# Nanobody variants against a bacterial BON domain-containing protein

The target was a BON domain-containing protein from bacteria.

Target sequence: MNSEIRMIAPFENESEVVKVDGLTVENRTDRVSIYGSVDLTLDRAGLLAARALKANVDAIVDSMEQRKDLPERIQLAPGKTVDNPFGSESN

Starting nanobody, numbered sequentially like the target: EVQLVESGGGVVQPGGSLRLSCVASRIDFEFNNMAWYRQTPGNQRDWLATIAVDGSAAYADSVKGRFTVSRDNAKNTVYLQMNSLRPEDTALYYCRDITNKYWGQGTLVTVSS

Folding the sequences together gives this model.
């Protein structure tokens, strides 16, 4: 029986990847990346997906709020937030 | 108002087991995602496990394979089964309602010979 919610351990590792239907949730120690798309249809399958997404977001928010020295922003890798001007490794 | 009450802490020898309980005083407990944390003096609280409404769980690497979180929604209770306890597991253990952002008061676990 494989209807269970799949969750990351937010910010605890650099390797966990879970899927919530069409969304991909990738864990890192300094960020969680969520990308893709999902239709949360008004049926039991949509509810299960919504619950899985909620469980991950609840855990992410809780982890962030428990940090007593959470900075206003961190320095992101240059190639993740802007086009890489050198053209290397950016696909 | 949500009130979370942990119990089951105590003194145990290394290699031993304890089961912690956390009873919630809300009728909508079945819709809440819950977690366990622990804290040693002078340190921030460490996340241990999160349990979703359907009983699915995620664990910190430090306890994976040794601790199991579970829930009984009919009793408004979440459990932490702790096996193969080590002295470094000595801490104050907290139940957390991560959906509504409530803490319990904590229950003390001491692992010593």
């Amino acid at each position: 029986m494989n209807s269970e919610i799949r969750m990351i351990a937010p910010f605890e590792n650099e390797s966990e990847v879970v899927k919530v239907d069409g969304l991909t949730v990738e864990n890192r120690t300094d960020r969680v990346s969520i990308y893709g798309s999902v239709d949360l249809t008004l049926d039991r399958a949509g509810l299960l997906a919504a619950r899985a997404l909620k469980a991950n977001v609840d855990a992410i928010v809780d982890s962030m709020e428990q940090r007593k020295d959470l900075p206003e922003r961190i320095q992101l890798a240059p190639g993740k937030t802007v086009d890489n001007p050198f053209g290397s490794e950016s696909n | 108002e949500v009130q979370l009450v942990e119990s089951g802490g105590g003194v145990v020898q290394p290699g031993g087991s304890l089961r912690l309980s956390c009873v919630a005083s809300r009728i909508d407990f079945e819709f809440n995602n819950m977690a366990w944390y622990r804290q040693t003096p002078g340190n921030q609280r460490d996340w241990l496990a999160t349990i979703a409404v359907d009983g699915s769980a995620a664990y910190a690497d430090s306890v994976k394979g040794r601790f199991t979180v579970s829930r009984d929604n009919a009793k408004n209770t979440v459990y932490l089964q702790m096996n193969s306890l080590r002295p470094e597991d000595t801490a104050l253990y907290y139940c957390r309602d991560i959906t509504n952002k409530y803490w319990g008061q904590g229950t003390l676990v001491t692992v010593s010979s």

All structures here were modeled, so every effect on binding is a prediction, not a measurement.

## R96N

Binder R96, in CDR3, formed a salt bridge with D62 on a target helix. On this prediction, R96N would make binding much weaker. The variant had no reliable docked structure, probably because the short, neutral asparagine could not replace the charge pair. The starting design remained the parent.

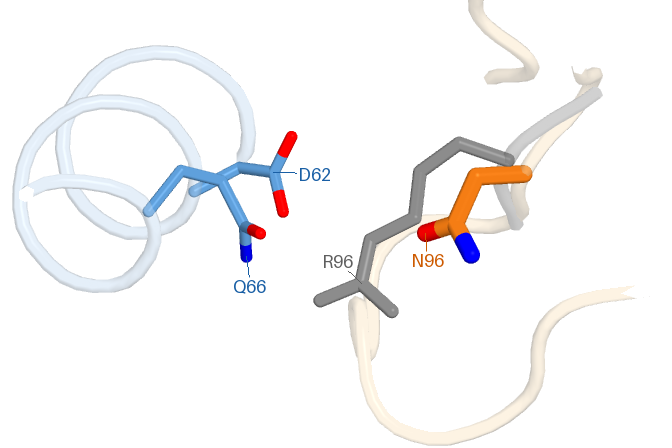
R96N overlaid on the parent's pose near target D62 and Q66, with the old side chain gray, the new one orange and target residues blue. In every panel, a dashed line is a polar contact in that particular model; only those that persist from model to model count as bonds in the text.

## Y59E

Binder Y59, in CDR2, only grazed target A9. The binder bearing Y59E was predicted to hold the target less well than the parent and was dropped. Glutamate grazed A9 too, so the contacts did not explain the loss.

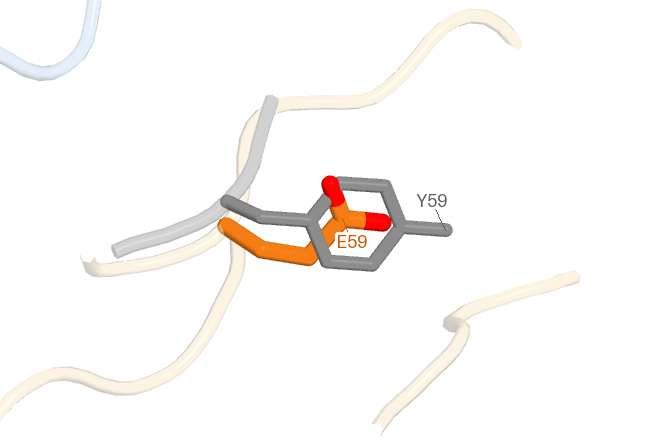
Y59E, with no target residue near enough to draw.

## R96N and K101R

R96N returned alongside K101R. In the parent's CDR3, R96 paired with target D62, while K101 lay against target E65 and formed a salt bridge with it. With both changes, predicted binding was far poorer, and the variant was discarded. No dependable pose emerged. R96N had done as much alone, so this said little about K101R.

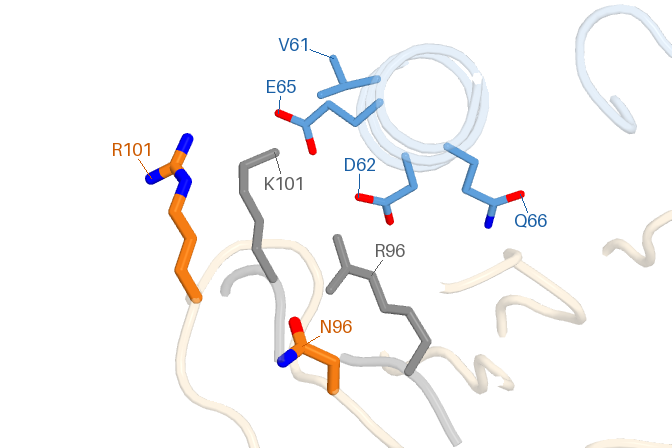
R96N and K101R near target V61, D62, E65 and Q66.

## A58P

Binder A58, in CDR2, brushed target loop residues M7 and I8. The A58P change severely hurt predicted binding and was not kept. The complex could not be modeled with confidence. Proline restricts the backbone and lacks an amide hydrogen, so it may have distorted this stretch.

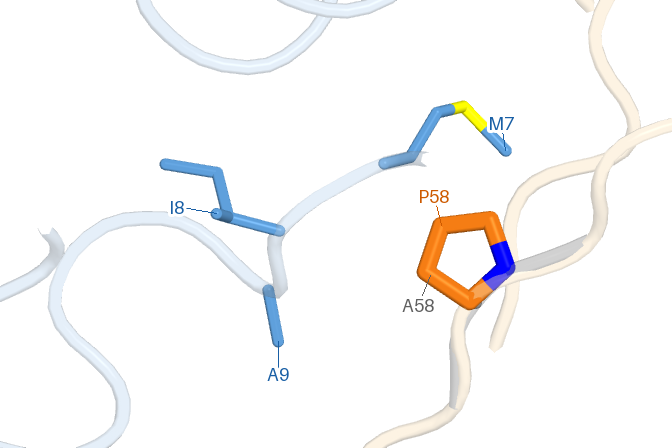
A58P overlaid on the parent's pose near target M7, I8 and A9.

## A58V

The same alanine, just reaching target M7 and I8, became valine. On this prediction, A58V would strengthen binding, and the variant became the parent. Valine packed against both residues, although binder T50 lost its contact with M7. The branched side chain probably filled hydrophobic space that alanine had left open, without proline's backbone constraints.

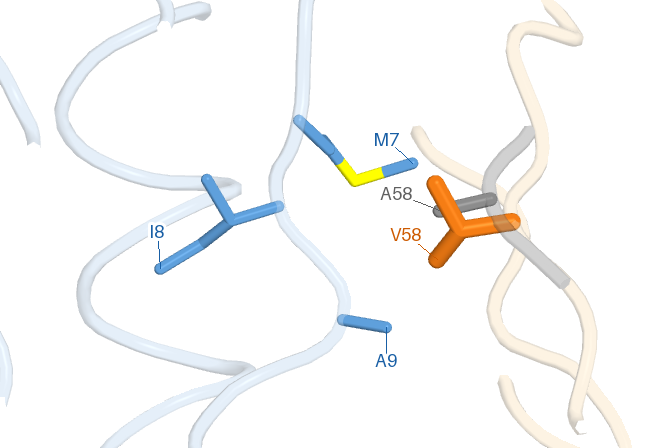
A58V beside target M7, I8 and A9.

## A52L and D54E

In CDR2, binder A52 rested against target I5 and M7, while D54 touched I5 and hydrogen-bonded to its backbone. The binder bearing A52L and D54E was expected to bind far worse, so the parent stayed. No convincing pose was found. Both side chains grew and might have crowded the target loop, but their effects could not be separated.

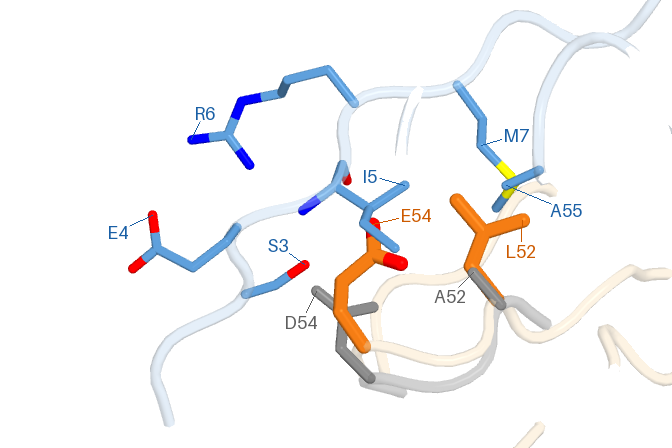
A52L and D54E overlaid on the parent's pose near target S3 to M7 and A55.

## D54T

Binder D54, which touched target I5 and bonded to its backbone, became threonine. With D54T in place, modeled binding was weaker, and the change was set aside. Threonine still touched I5 but lost the hydrogen bond, suggesting that aspartate's carboxylate suited that backbone better. Elsewhere, binder T50 replaced A52 against target M7, and binder T99 lost its bond to target K54.

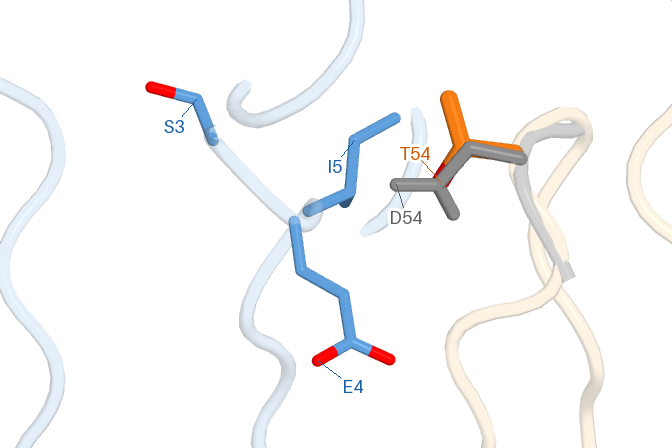
D54T beside target S3, E4 and I5.

## K101T

Binder K101 formed a salt bridge with target E65. The K101T change sharply reduced predicted binding and was rejected. Threonine made no lasting target contact, presumably lacking both the reach and the charge. Binder V58 also lost target I8, and binder I98 lost target A59, hinting at a wider loosening.

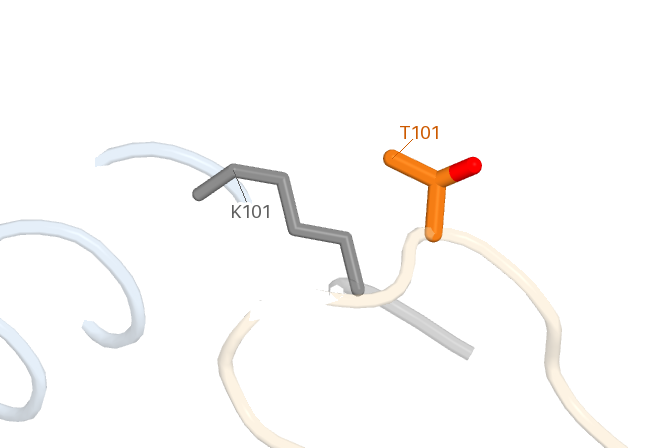
K101T, with the parent overlaid on the variant's pose and no target residue near enough to draw.

## S56G

Binder S56, in CDR2, lay against target I5 and hydrogen-bonded to its backbone. On this prediction, S56G would make binding stronger, and it joined A58V in the parent. Glycine made a backbone hydrogen bond to target S3. Binder D54 gained packing and a hydrogen bond with S3, and T50 regained target M7. Glycine's flexibility may have let CDR2 settle more comfortably against the target loop.

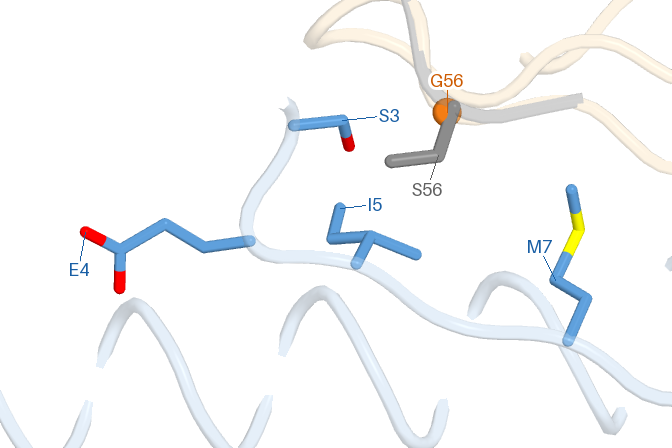
S56G near target S3, E4, I5 and M7.

## D54E and G55F

Binder D54 now touched target S3 and I5, hydrogen-bonding to S3 and the backbone of E4 and I5. Its neighbor G55 skimmed S3. The binder bearing D54E and G55F was predicted to bind much less well and was abandoned.

The pose shifted: binder E54 met target L48, and F55 lay against target R6, L48, R51, A52 and A55. The original D54 bonds disappeared, as did the bond from binder N33 to target D58. The added bulk probably displaced the binder, and the new contacts apparently did not compensate.

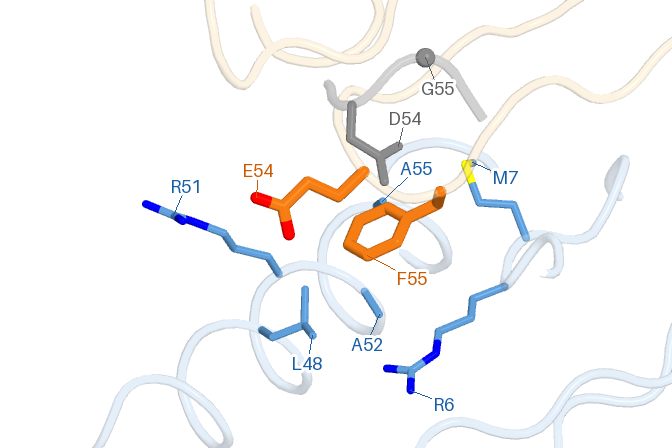
D54E and G55F near target R6, M7, L48, R51, A52 and A55, with the parent overlaid on the variant's pose.

## K101R

Binder K101, the partner of target E65, became arginine, this time as a single change. With K101R in place, computed binding was about the same, so the parent kept lysine. Arginine preserved the salt bridge, though binder G56 lost its bond to target S3. Either long, positive side chain seemed adequate here.

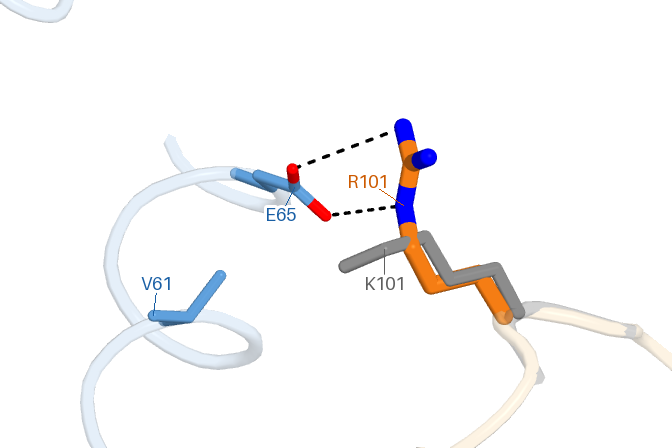
K101R beside target V61 and E65.

## N32S and R96K

Binder N32, in CDR1, had no consistent target contact, while R96 paired with target D62. Together, N32S and R96K helped predicted binding, and both entered the parent. Serine likewise made no stable contact, and lysine kept the salt bridge that asparagine could not supply. The contacts did not explain the gain, and neither change could be credited alone.

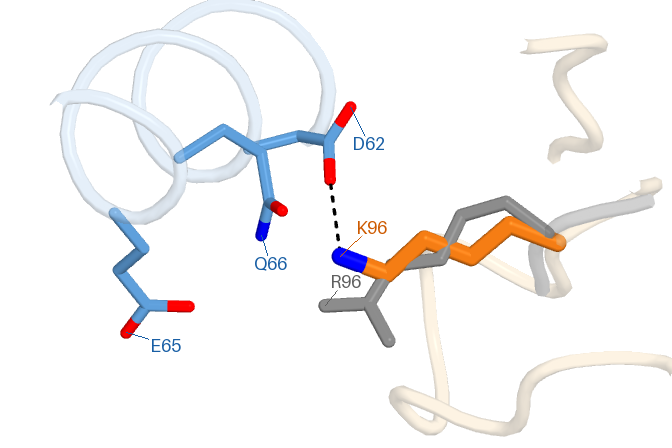
R96K near target D62, E65 and Q66.

## I98N and K101I

In CDR3, binder I98 packed against target D58 and D62, and K101 paired with target E65. On this prediction, I98N with K101I would weaken binding greatly, so neither was kept.

Asparagine still touched D58 and hydrogen-bonded to D62, but I101 had no steady partner. Framework residues Y37 and Q44 gained bonds to the target backbone, while binder W47 lost target A9 and E12, and T50 lost target M7. Losing the E65 salt bridge was a likely contributor, as with K101T, but I98N may also have mattered.

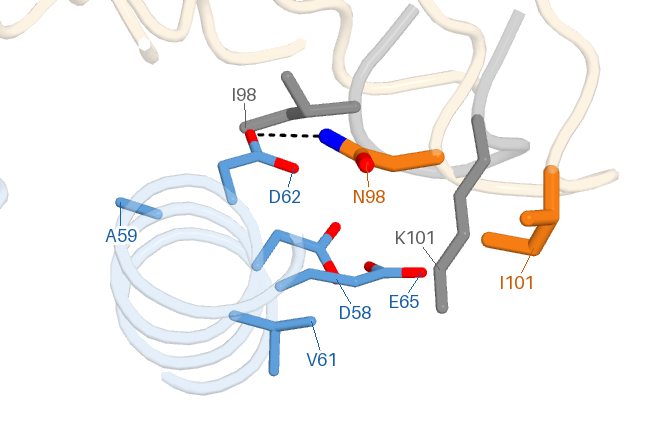
I98N and K101I near target D58, A59, V61, D62 and E65.

## Y59F

Binder Y59, at the fringe of the interface by target A9, became phenylalanine. The binder bearing Y59F was expected to bind about as well as the parent, which stayed unchanged. The faint A9 contact persisted. Taken with Y59E, this suggested that the hydroxyl was dispensable, while the aromatic ring or the absence of negative charge mattered.

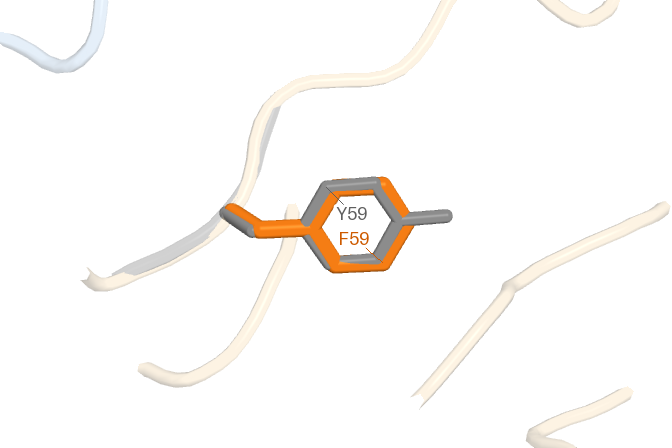
Y59F, with no target residue near enough to draw.

## N33K and A52W

Binder N33, in CDR1, touched target A55 and hydrogen-bonded to target D58, while binder A52 sat against target I5 and M7. With N33K and A52W in place, predicted binding fell steeply, and the pair was dropped. No trustworthy pose resulted. Tryptophan may have been too large, and lysine may have disrupted the D58 bond despite its complementary charge.

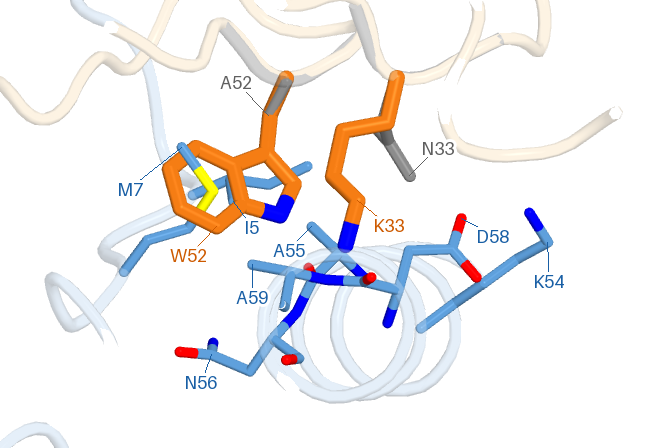
N33K and A52W overlaid on the parent's pose near target I5, M7, K54, A55, N56, D58 and A59.

## I51W and D54E

In CDR2, binder I51 lightly touched target M7, while D54 lay against target I5 and bonded to the backbone of E4 and I5. The I51W and D54E changes badly hurt predicted binding and were not adopted. Tryptophan found no regular contact, and glutamate lay against target L48, R51 and A52, without the backbone bonds. Binder T50 and A52 lost target M7 and I5, respectively. Glutamate may have been too long for aspartate's role, although it was never tested alone.

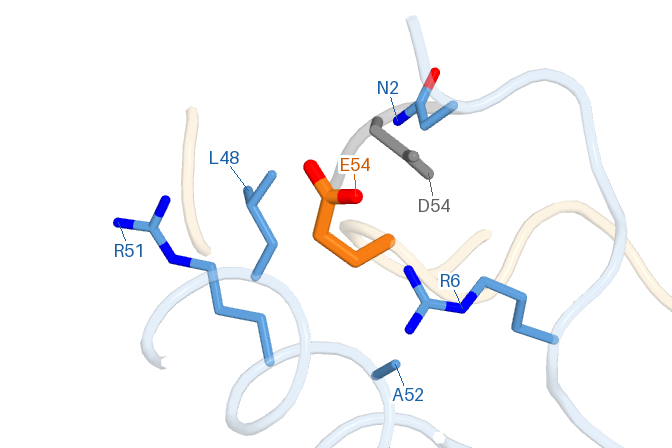
D54E near target N2, R6, L48, R51 and A52, with the parent overlaid on the variant's pose.

## The final design and what the target wants

The best design carried N32S, S56G, A58V and R96K. It had a confidently modeled interface and was predicted to bind far better than the start.

Final sequence: EVQLVESGGGVVQPGGSLRLSCVASRIDFEFSNMAWYRQTPGNQRDWLATIAVDGGAVYADSVKGRFTVSRDNAKNTVYLQMNSLRPEDTALYYCKDITNKYWGQGTLVTVSS

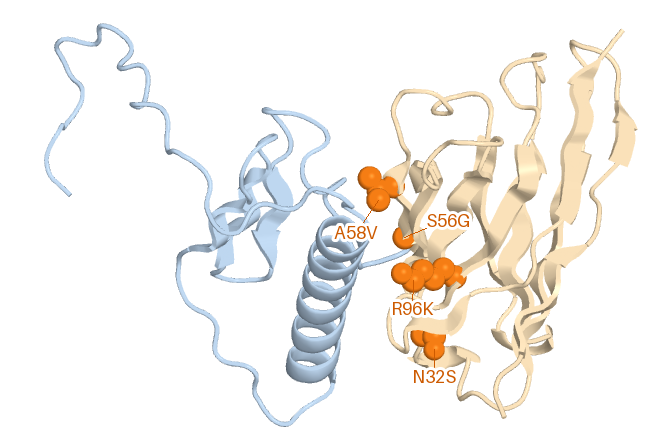
The final complex, with the target pale blue, the binder pale orange and changed side chains as orange spheres.

Along the target helix, the predictions favored long, positive side chains at binder positions 96 and 101, paired with target D62 and E65. Binder N33, I98 and T99 gathered around target D58. Framework residues Y37, Q44, W47 and W103 also made contact but were never varied.

Against the target's N-terminal loop, the predictions favored a compact CDR2: aspartate at 54 for the backbone of target E4 and I5, glycine at 56, and valine at 58 against target M7, I8 and A9. Either tyrosine or phenylalanine served at binder 59.

They argued against removing either positive charge, and against threonine at binder 54, proline at 58 or glutamate at 59. Larger side chains at binder 51, 52, 54 and 55 also fared poorly, though that evidence came only from paired changes.